The target was the TonB C-terminal domain-containing protein of Sphingomonas kyeonggiensis, or possibly one domain of it. Its binding site combined aromatic and aliphatic side chains on β-strands with neighbouring loops rich in small and polar residues.

Target sequence: MRWLLPIALLAAPAASVAAVPHRYAVILAVTVDAEGRLVEVKLSKVIDAESGSTDAVDVPVPPQWMDAARAWLAKRDQPHEAKTYFTYAFYDPARPSEVLTGKQ

The starting binder was a nanobody of 120 residues: EVQLVESGGGLVQPGGSLRLSCTTSTSISDLFSMGWYRQAPGKQRELVASIISDGSTNYADSMKGRFTISRDNARNTVFLEMNNLTTEDTAVYYCNALQLSRAGIIYTYWGQGTQVTVSS

Folding the sequences together gives this model.
């Protein structure tokens, strides 16, 4: 004996909450080899660039932003010394694939 | 050590304008952001405007359209142009800067503040 319940309780697609424009600074740890080739780019810390505080904030940074950050770093001169150094770029959740940087 | 010196505060009538200046002891290119904050008596310090190293700006919602942040990299100076001032804009205004060290440490620096008083 079977009954069919055609209940697709479709969750309405969660209405996308439009990402609120905001400026975060993403601190990156960049590892290079002795020839200056990028070995690794890791997210170290995110801070709220608008707050004036250096306290870390728990804001997820999407993979497409990290991909853009790696591409940006690949175009820069790197030290010719196996090391890890720190730099930064800005992340805006309203523009999640744009890496905002200073000159050079 | 980065030092920040504000100037340009003073007394102004409602509807008036002022321009604040903040001069840094280091090249602005060594700083990843600069900003203006204010603190009125009995209130918490709040962001007014910030400018990052690529020239992008951000404003607190209540300041949009009235205040403009800008910089002159050659003179290591950041400006805040304030227009259509009201008594609610009376506060001490502080310059702020953030710097990332090579070891990954983020330093924050504050100026001493400059008083802005809007009164008839």
């Amino acid at each position: 004996m079977r009954w069919l319940l055609p209940i697709a309780l479709l969750a309405a697609p969660a209405a996308s909450v439009a990402a609120v424009p905001h400026r975060y600074a993403v601190i990156l740890a960049v590892t290079v080899d002795a020839e200056g080739r990028l070995v690794e780019v890791k997210l170290s810390k995110v801070i709220d660039a608008e707050s004036g505080s250096t306290d870390a904030v728990d804001v997820p940074v999407p993979p497409q932003w990290m991909d853009a950050a790696r591409a940006w770093l690949a175009k820069r001169d790197q030290p010719h010394e196996a090391k890890t150094y720190f730099t930064y770029a800005f992340y805006d959740p309203a523009r999640p694939s744009e890496v905002l940087t200073g000159k050079q | 050590e980065v030092q920040l010196v504000e100037s340009g505060g003073g007394l102004v009538q409602p509807g008036g304008s002022l321009r604040l200046s903040c001069t840094t002891s280091t090249s602005i290119s060594d700083l990843f952001s600069m900003g203006w904050y204010r603190q009125a008596p009995g209130k918490q310090r709040e962001l007014v405007a910030s400018i990052i190293s690529d020239g992008s700006t951000n404003y607190a919602d209540s300041m949009k359209g009235r205040f403009t942040i800008s910089r002159d990299n050659a003179r290591n100076t950041v400006f805040l142009e304030m227009n259509n001032l009201t008594t609610e804009d009376t506060a001490v205004y502080y310059c702020n800067a953030l710097q990332l060290s090579r070891a990954g440490i983020i330093y924050t620096y504050w100026g001493q503040g400059t008083q802005v008083t809007v009164s008839s």

Both structures and outcomes were computed: each effect on binding was predicted from a modelled interface, not measured. Each mutant was made from, and compared with, the best binder up to that point, called the baseline. Numbering ran sequentially along each chain, with no antibody scheme applied.

## Ser53Trp

Ser53, in the binder's CDR2 loop, formed a hydrogen bond with target Tyr88. Replacing it with tryptophan made the modelled interaction far weaker, and the mutant could not be placed reliably on the target. The substitution removed the bonding hydroxyl and probably introduced more bulk than the space allowed.

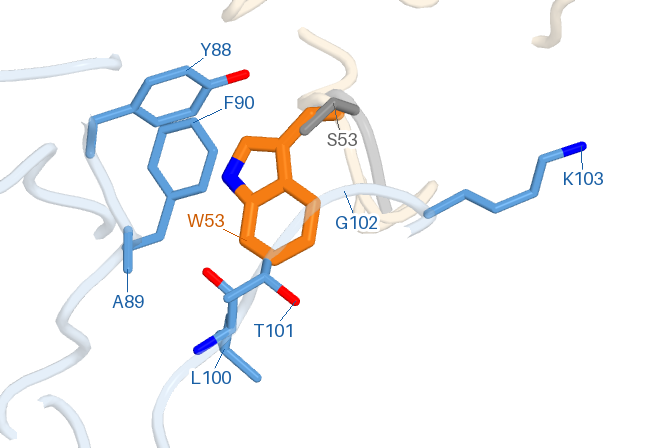
Ser53Trp laid onto the baseline pose, with the old side chain in gray, the new one in orange and target residues, including Tyr88 and Phe90, in blue. These views use one predicted model apiece and draw its polar contacts as dashes; only those that persist from model to model count as bonds in the text.

## Asn96Val and Thr108Val

Two polar CDR3 residues became valine. Both had grazed target Gly52, and Thr108 also lay near target Thr54. The modelled interaction weakened, and no dependable pose emerged. Polar groups may have suited this loop better than methyl groups, although the two substitutions could not be judged separately.

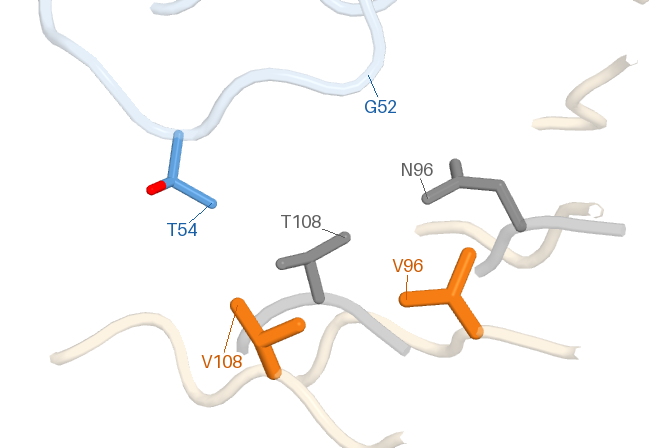
Asn96Val and Thr108Val beside target Gly52 and Thr54.

## Ile52Pro and Gly104Ser

Proline replaced binder Ile52, which rested against target Arg23 and Phe90, and serine replaced Gly104, which brushed target Phe86. The result was a much weaker modelled interaction, with no convincing binding orientation. Proline may have distorted CDR2, while the loss of glycine may have restricted CDR3.

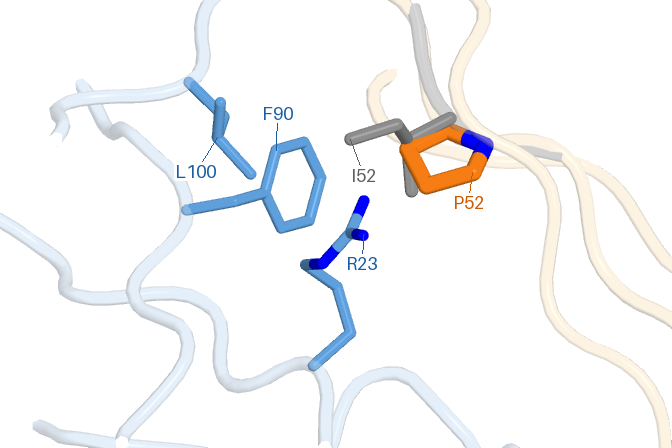
Ile52Pro overlaid on the baseline pose, with target Arg23, Phe90 and Leu100.

## Asp54Tyr

Binder Asp54, in marginal contact with target Leu100, Thr101 and Gly102, was changed to tyrosine. The modelled interaction stayed about the same, so the baseline was kept. The ring packed against target Phe90, Leu100, Thr101 and Gln104, and binder Arg102 gained a backbone-to-backbone hydrogen bond with target Phe86. Why these additions brought no benefit was unclear.

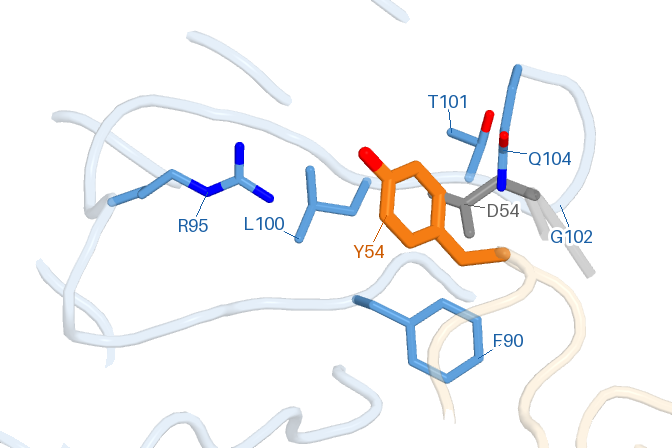
Asp54Tyr among target residues including Phe90, Leu100, Thr101 and Gln104.

## Phe32Gln and Gly104Ala

Phe32 in CDR1 covered target Ala25, Ile47, Tyr88 and Phe90. It became glutamine, while binder Gly104, just reaching target Phe86, became alanine. The modelled interaction weakened sharply, leaving the pose uncertain. An amide was probably a poor partner for this nonpolar patch, though the alanine may have contributed.

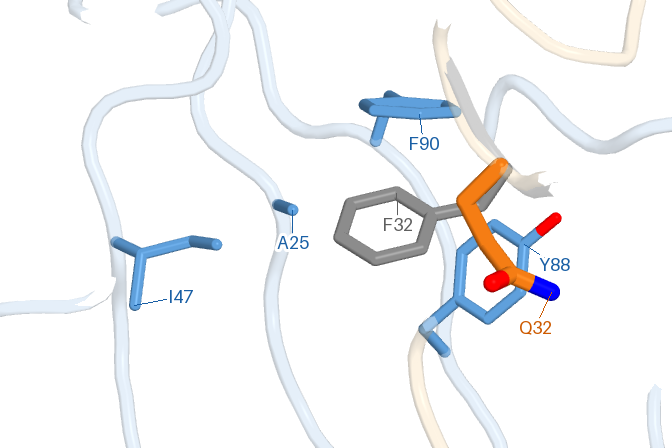
Phe32Gln superimposed on the baseline pose, with target Ala25, Ile47, Tyr88 and Phe90.

## Asn96Gly and Leu100Ala

This mutant shortened two CDR3 residues: Asn96, which grazed target Gly52, and Leu100, which lay against target Ile27, Thr87 and Tyr88. Its modelled interaction was far weaker, and its placement unresolved. Alanine probably lacked leucine's reach across the strands, and glycine may have loosened the base of the loop.

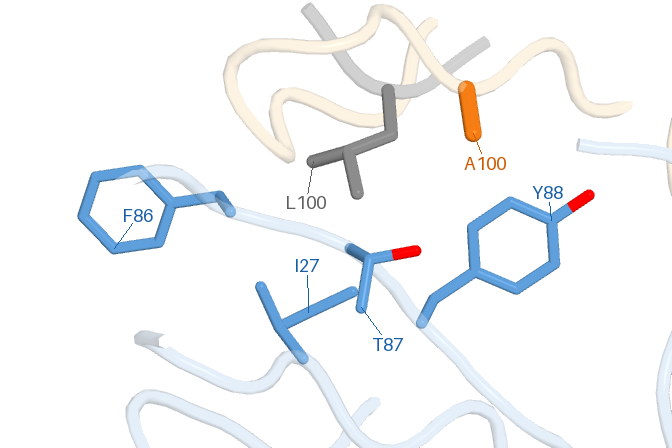
Leu100Ala facing target Ile27, Phe86, Thr87 and Tyr88.

## Ser53Tyr and Leu100Gly

Tyrosine replaced binder Ser53, the hydrogen-bond partner of target Tyr88, and glycine replaced Leu100, which touched target Ile27, Thr87 and Tyr88. A weaker modelled interaction followed, without a trustworthy pose. Crowding at one position and lost packing at the other were both plausible causes.

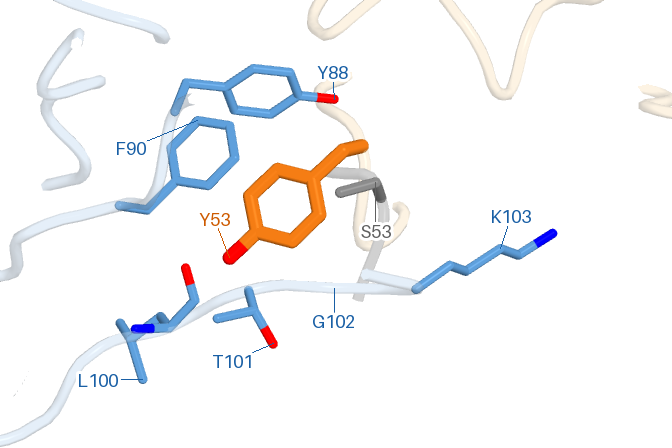
Ser53Tyr with target Tyr88, Phe90 and the loop from Leu100 to Lys103.

## Ser56Glu and Ile106Leu

Binder Ser56, lightly touching target Arg23, became glutamate, and Ile106, packed against target Ile27, Ile47 and Thr54, became leucine. Together they weakened the modelled interaction.

Glu56 formed a salt bridge with target Arg23, but binder Asn58 lost its hydrogen bond to target Glu50, and Leu106 exchanged contact with target Ile27 for Lys45. The ion pair apparently did not repay these losses, perhaps because charged groups must shed water to meet.

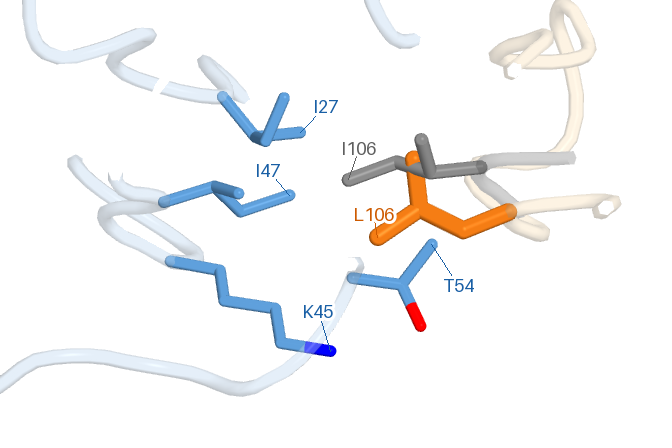
Ile106Leu beside target Ile27, Lys45, Ile47 and Thr54.

## Ile52Leu and Leu100Glu

Leucine replaced binder Ile52, next to target Arg23 and Phe90, while glutamate replaced Leu100, over target Ile27, Thr87 and Tyr88. The modelled interaction became much weaker, and no reliable complex was obtained. Burying a carboxylate against largely nonpolar strands was a likely cost, though this pair alone could not establish it.

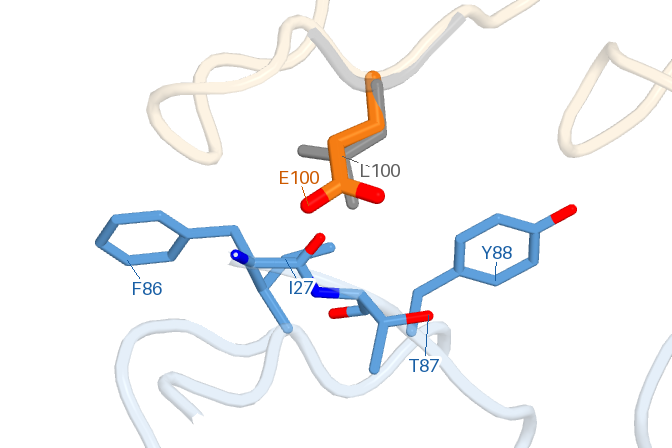
Leu100Glu laid onto the baseline pose, with target Ile27, Phe86, Thr87 and Tyr88.

## Leu100Pro and Thr108Val

Binder Leu100, on target Ile27, Thr87 and Tyr88, became proline, and Thr108, at the edge of target Gly52 and Thr54, became valine. This left the modelled interaction weaker and the pose poorly defined. Proline probably offered less packing and constrained CDR3, while valine removed a hydroxyl near the target loop.

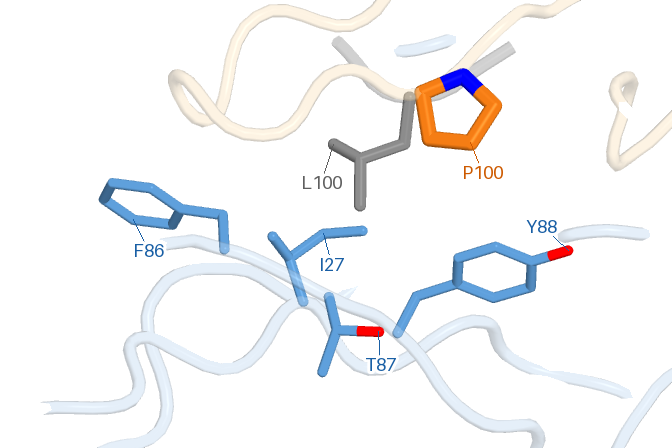
Leu100Pro opposite target Ile27, Phe86, Thr87 and Tyr88.

## Ser53Tyr

Here the only substitution was tyrosine for binder Ser53, which hydrogen-bonded to target Tyr88. It made the modelled interaction far weaker, with no credible pose. Together with the tryptophan result, this suggested that the position needed a small side chain. No contacts were available to explain why the loss had been milder alongside Leu100Gly.

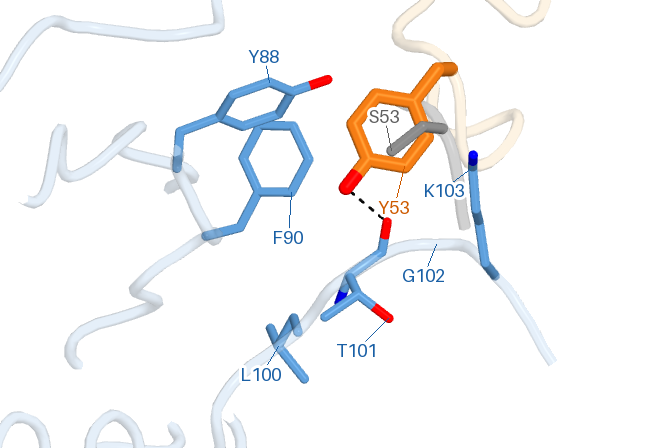
Ser53Tyr near target residues including Tyr88, Phe90 and Leu100.

## Phe32Ile and Asn58Tyr

Isoleucine replaced binder Phe32, which touched target Ala25, Ile47, Tyr88 and Phe90, and tyrosine replaced Asn58, which hydrogen-bonded to target Glu50. The modelled interaction grew stronger, and this mutant became the baseline.

Ile32 kept only the two aromatic partners. Tyr58 packed against target Arg23 and Glu50 and hydrogen-bonded to the arginine, while binder Tyr37 stopped packing against target Gly52. A smaller hydrophobic residue thus seemed sufficient at position 32, but either substitution could have supplied the gain.

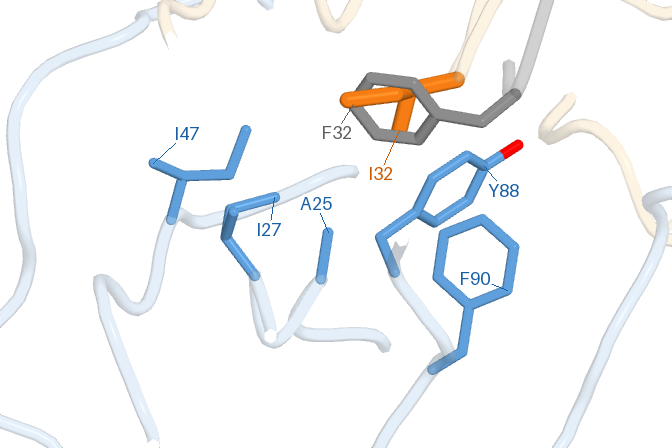
Phe32Ile with target Ala25, Ile27, Ile47, Tyr88 and Phe90.

## Ile32Ser and Ser50Asp

The binder's new Ile32, against target Tyr88 and Phe90, became serine, and Ser50, which skimmed target Glu50, became aspartate. The modelled interaction weakened, and neither substitution was kept.

The binder shifted: Ser32 had no stable partner, Asp50 lay against target Phe90, and binder Ile52 lost its packing with target Arg23 and Phe90. New contacts, including a hydrogen bond from binder Ser33 to target Tyr88, apparently could not replace the hydrophobic cover over the aromatic rings.

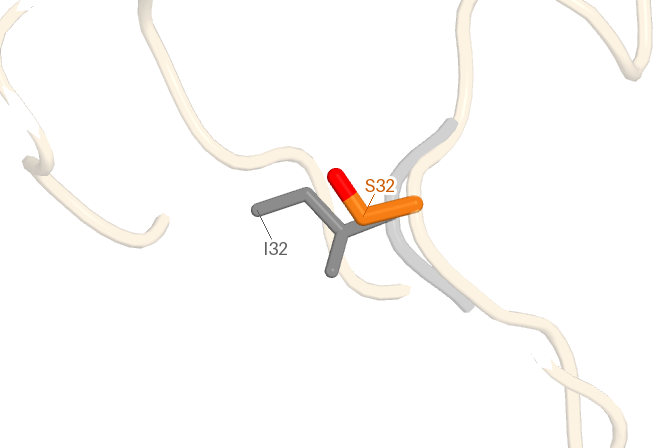
Ile32Ser with the earlier binder laid onto the new pose and no target residue close enough to draw.

## Ile52Leu

Binder Ile52, now touching target Arg23, Ala49 and Phe90, was replaced by its isomer leucine. The modelled interaction became far stronger, and the substitution joined the baseline.

Leucine touched the same residues, so the contacts did not explain the gain. Moving the branch one carbon farther from the backbone may have improved the fit. The result also pointed to glutamate as the liability in the earlier Ile52Leu and Leu100Glu mutant, although that had a different background.

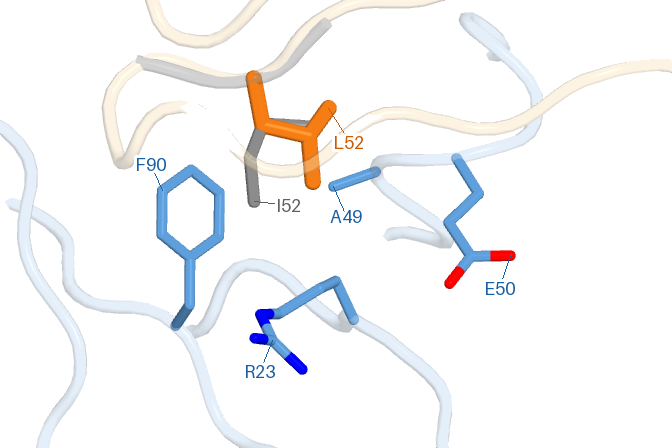
Ile52Leu among target Arg23, Ala49, Glu50 and Phe90.

## Tyr58Gly and Ile106Val

Binder Tyr58, which in this baseline leaned on target Glu50, was reduced to glycine, and Ile106, on target Ile27, Ile47 and Thr54, to valine. The pair strengthened the modelled interaction and was carried forward.

Val106 retained the same partners, whereas Gly58 scarcely reached the target. Binder Ser33 and Tyr37 gained hydrogen bonds to the backbone of target Ala49 and Glu50, respectively. Meanwhile, binder Ser50 lost its bond to the Glu50 backbone, and binder Asp54 lost a salt bridge with target Arg23. Less bulk may have let the nanobody settle against the loop, though neither substitution was tested alone.

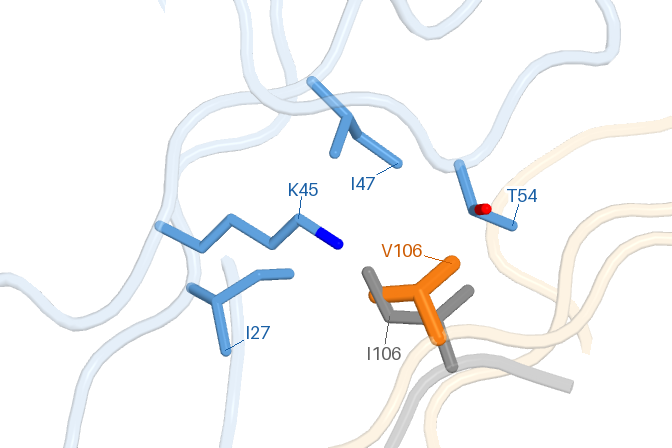
Ile106Val beside target Ile27, Lys45, Ile47 and Thr54.

## Ser56Asp and Thr108His

By now, binder Ser56 hydrogen-bonded to target Arg23, while Thr108 bonded to the backbone of target Gly52 and touched target Thr54. With aspartate and histidine in their places, the modelled interaction was weaker, and the baseline stood.

Binder Asp56 and Asp54 both formed salt bridges with target Arg23, but Asp56 also approached the negatively charged target Glu50. His108 lacked the backbone bond, and binder Tyr37 and Ser50 lost their bonds to Glu50. Repulsion and lost hydrogen bonds probably outweighed the ion pairs.

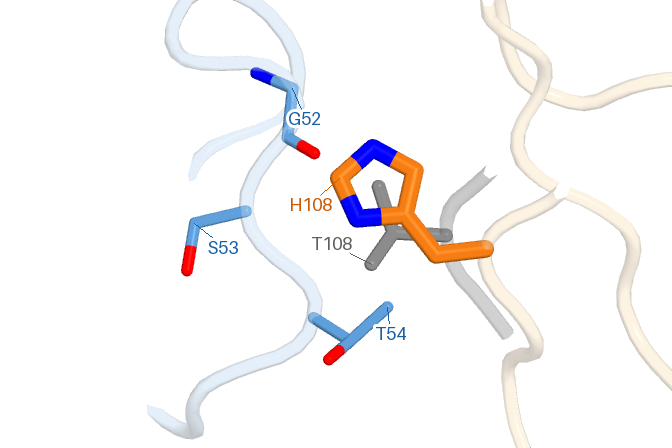
Thr108His next to target Gly52, Ser53 and Thr54.

## Leu52Tyr and Val106Thr

Tyrosine replaced binder Leu52, against target Arg23, Ala49 and Phe90, and threonine replaced Val106, against target Ile27, Ile47 and Thr54. The modelled interaction was essentially unchanged, so the baseline remained.

Tyr52 kept target Phe90 and reached Val20 and His22, while Thr106 hydrogen-bonded to target Lys45. Binder Asp54 and Ser56 gained bonds to target His22, but bonds to target Ala49, Glu50 and Ser51 disappeared. Gains and losses seemed to cancel.

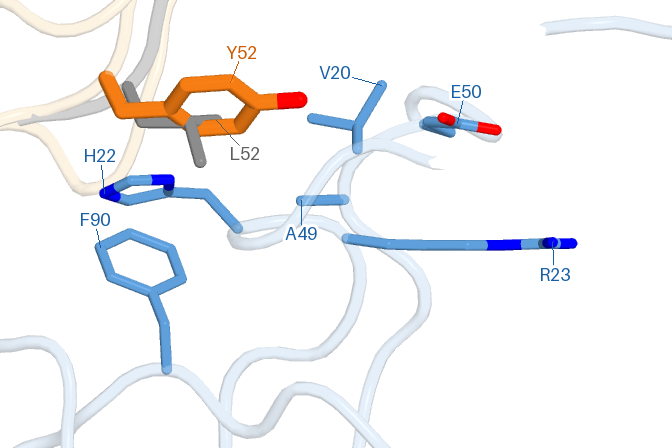
Leu52Tyr with target Val20, His22, Arg23, Ala49, Glu50 and Phe90.

## What the predictions favored

The best design carried Phe32Ile, Ile52Leu, Asn58Gly and Ile106Val. Its interface was predicted with confidence, and its modelled interaction was far stronger than that of the starting nanobody.

Final sequence: EVQLVESGGGLVQPGGSLRLSCTTSTSISDLISMGWYRQAPGKQRELVASILSDGSTGYADSMKGRFTISRDNARNTVFLEMNNLTTEDTAVYYCNALQLSRAGIVYTYWGQGTQVTVSS

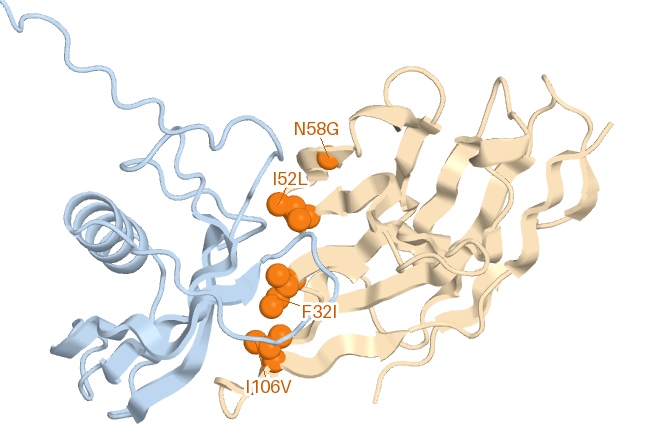
The final complex, with the target in pale blue, the binder in pale orange and side chains that differ from the start as orange spheres.

The predictions favored aliphatic side chains over the target's strands. Binder Ile32 covered target Tyr88 and Phe90, binder Leu52 spanned Arg23, Ala49 and Phe90, binder Leu100 lay across Ile27 and Phe86 to Tyr88, and binder Val106 met Ile27, Ile47 and Thr54. Leucine at position 52 was the only gain traced to a single substitution.

Around this core, they favored neutral hydrogen-bonding groups. Binder Ser33, Tyr37, Ser50 and Thr108 engaged the target loop from Ala49 to Gly52, mostly through its backbone, while binder Ser53 and Ser56 bonded to target Tyr88 and Arg23, respectively. Binder position 58 needed no side chain.

The clearest thing to avoid was a large aromatic residue at binder position 53. On the less direct evidence of paired substitutions, the predictions also disfavored polar residues at 32, replacement of Asn96, Leu100 or Thr108, and acidic residues at 56, even when these formed a salt bridge with the target.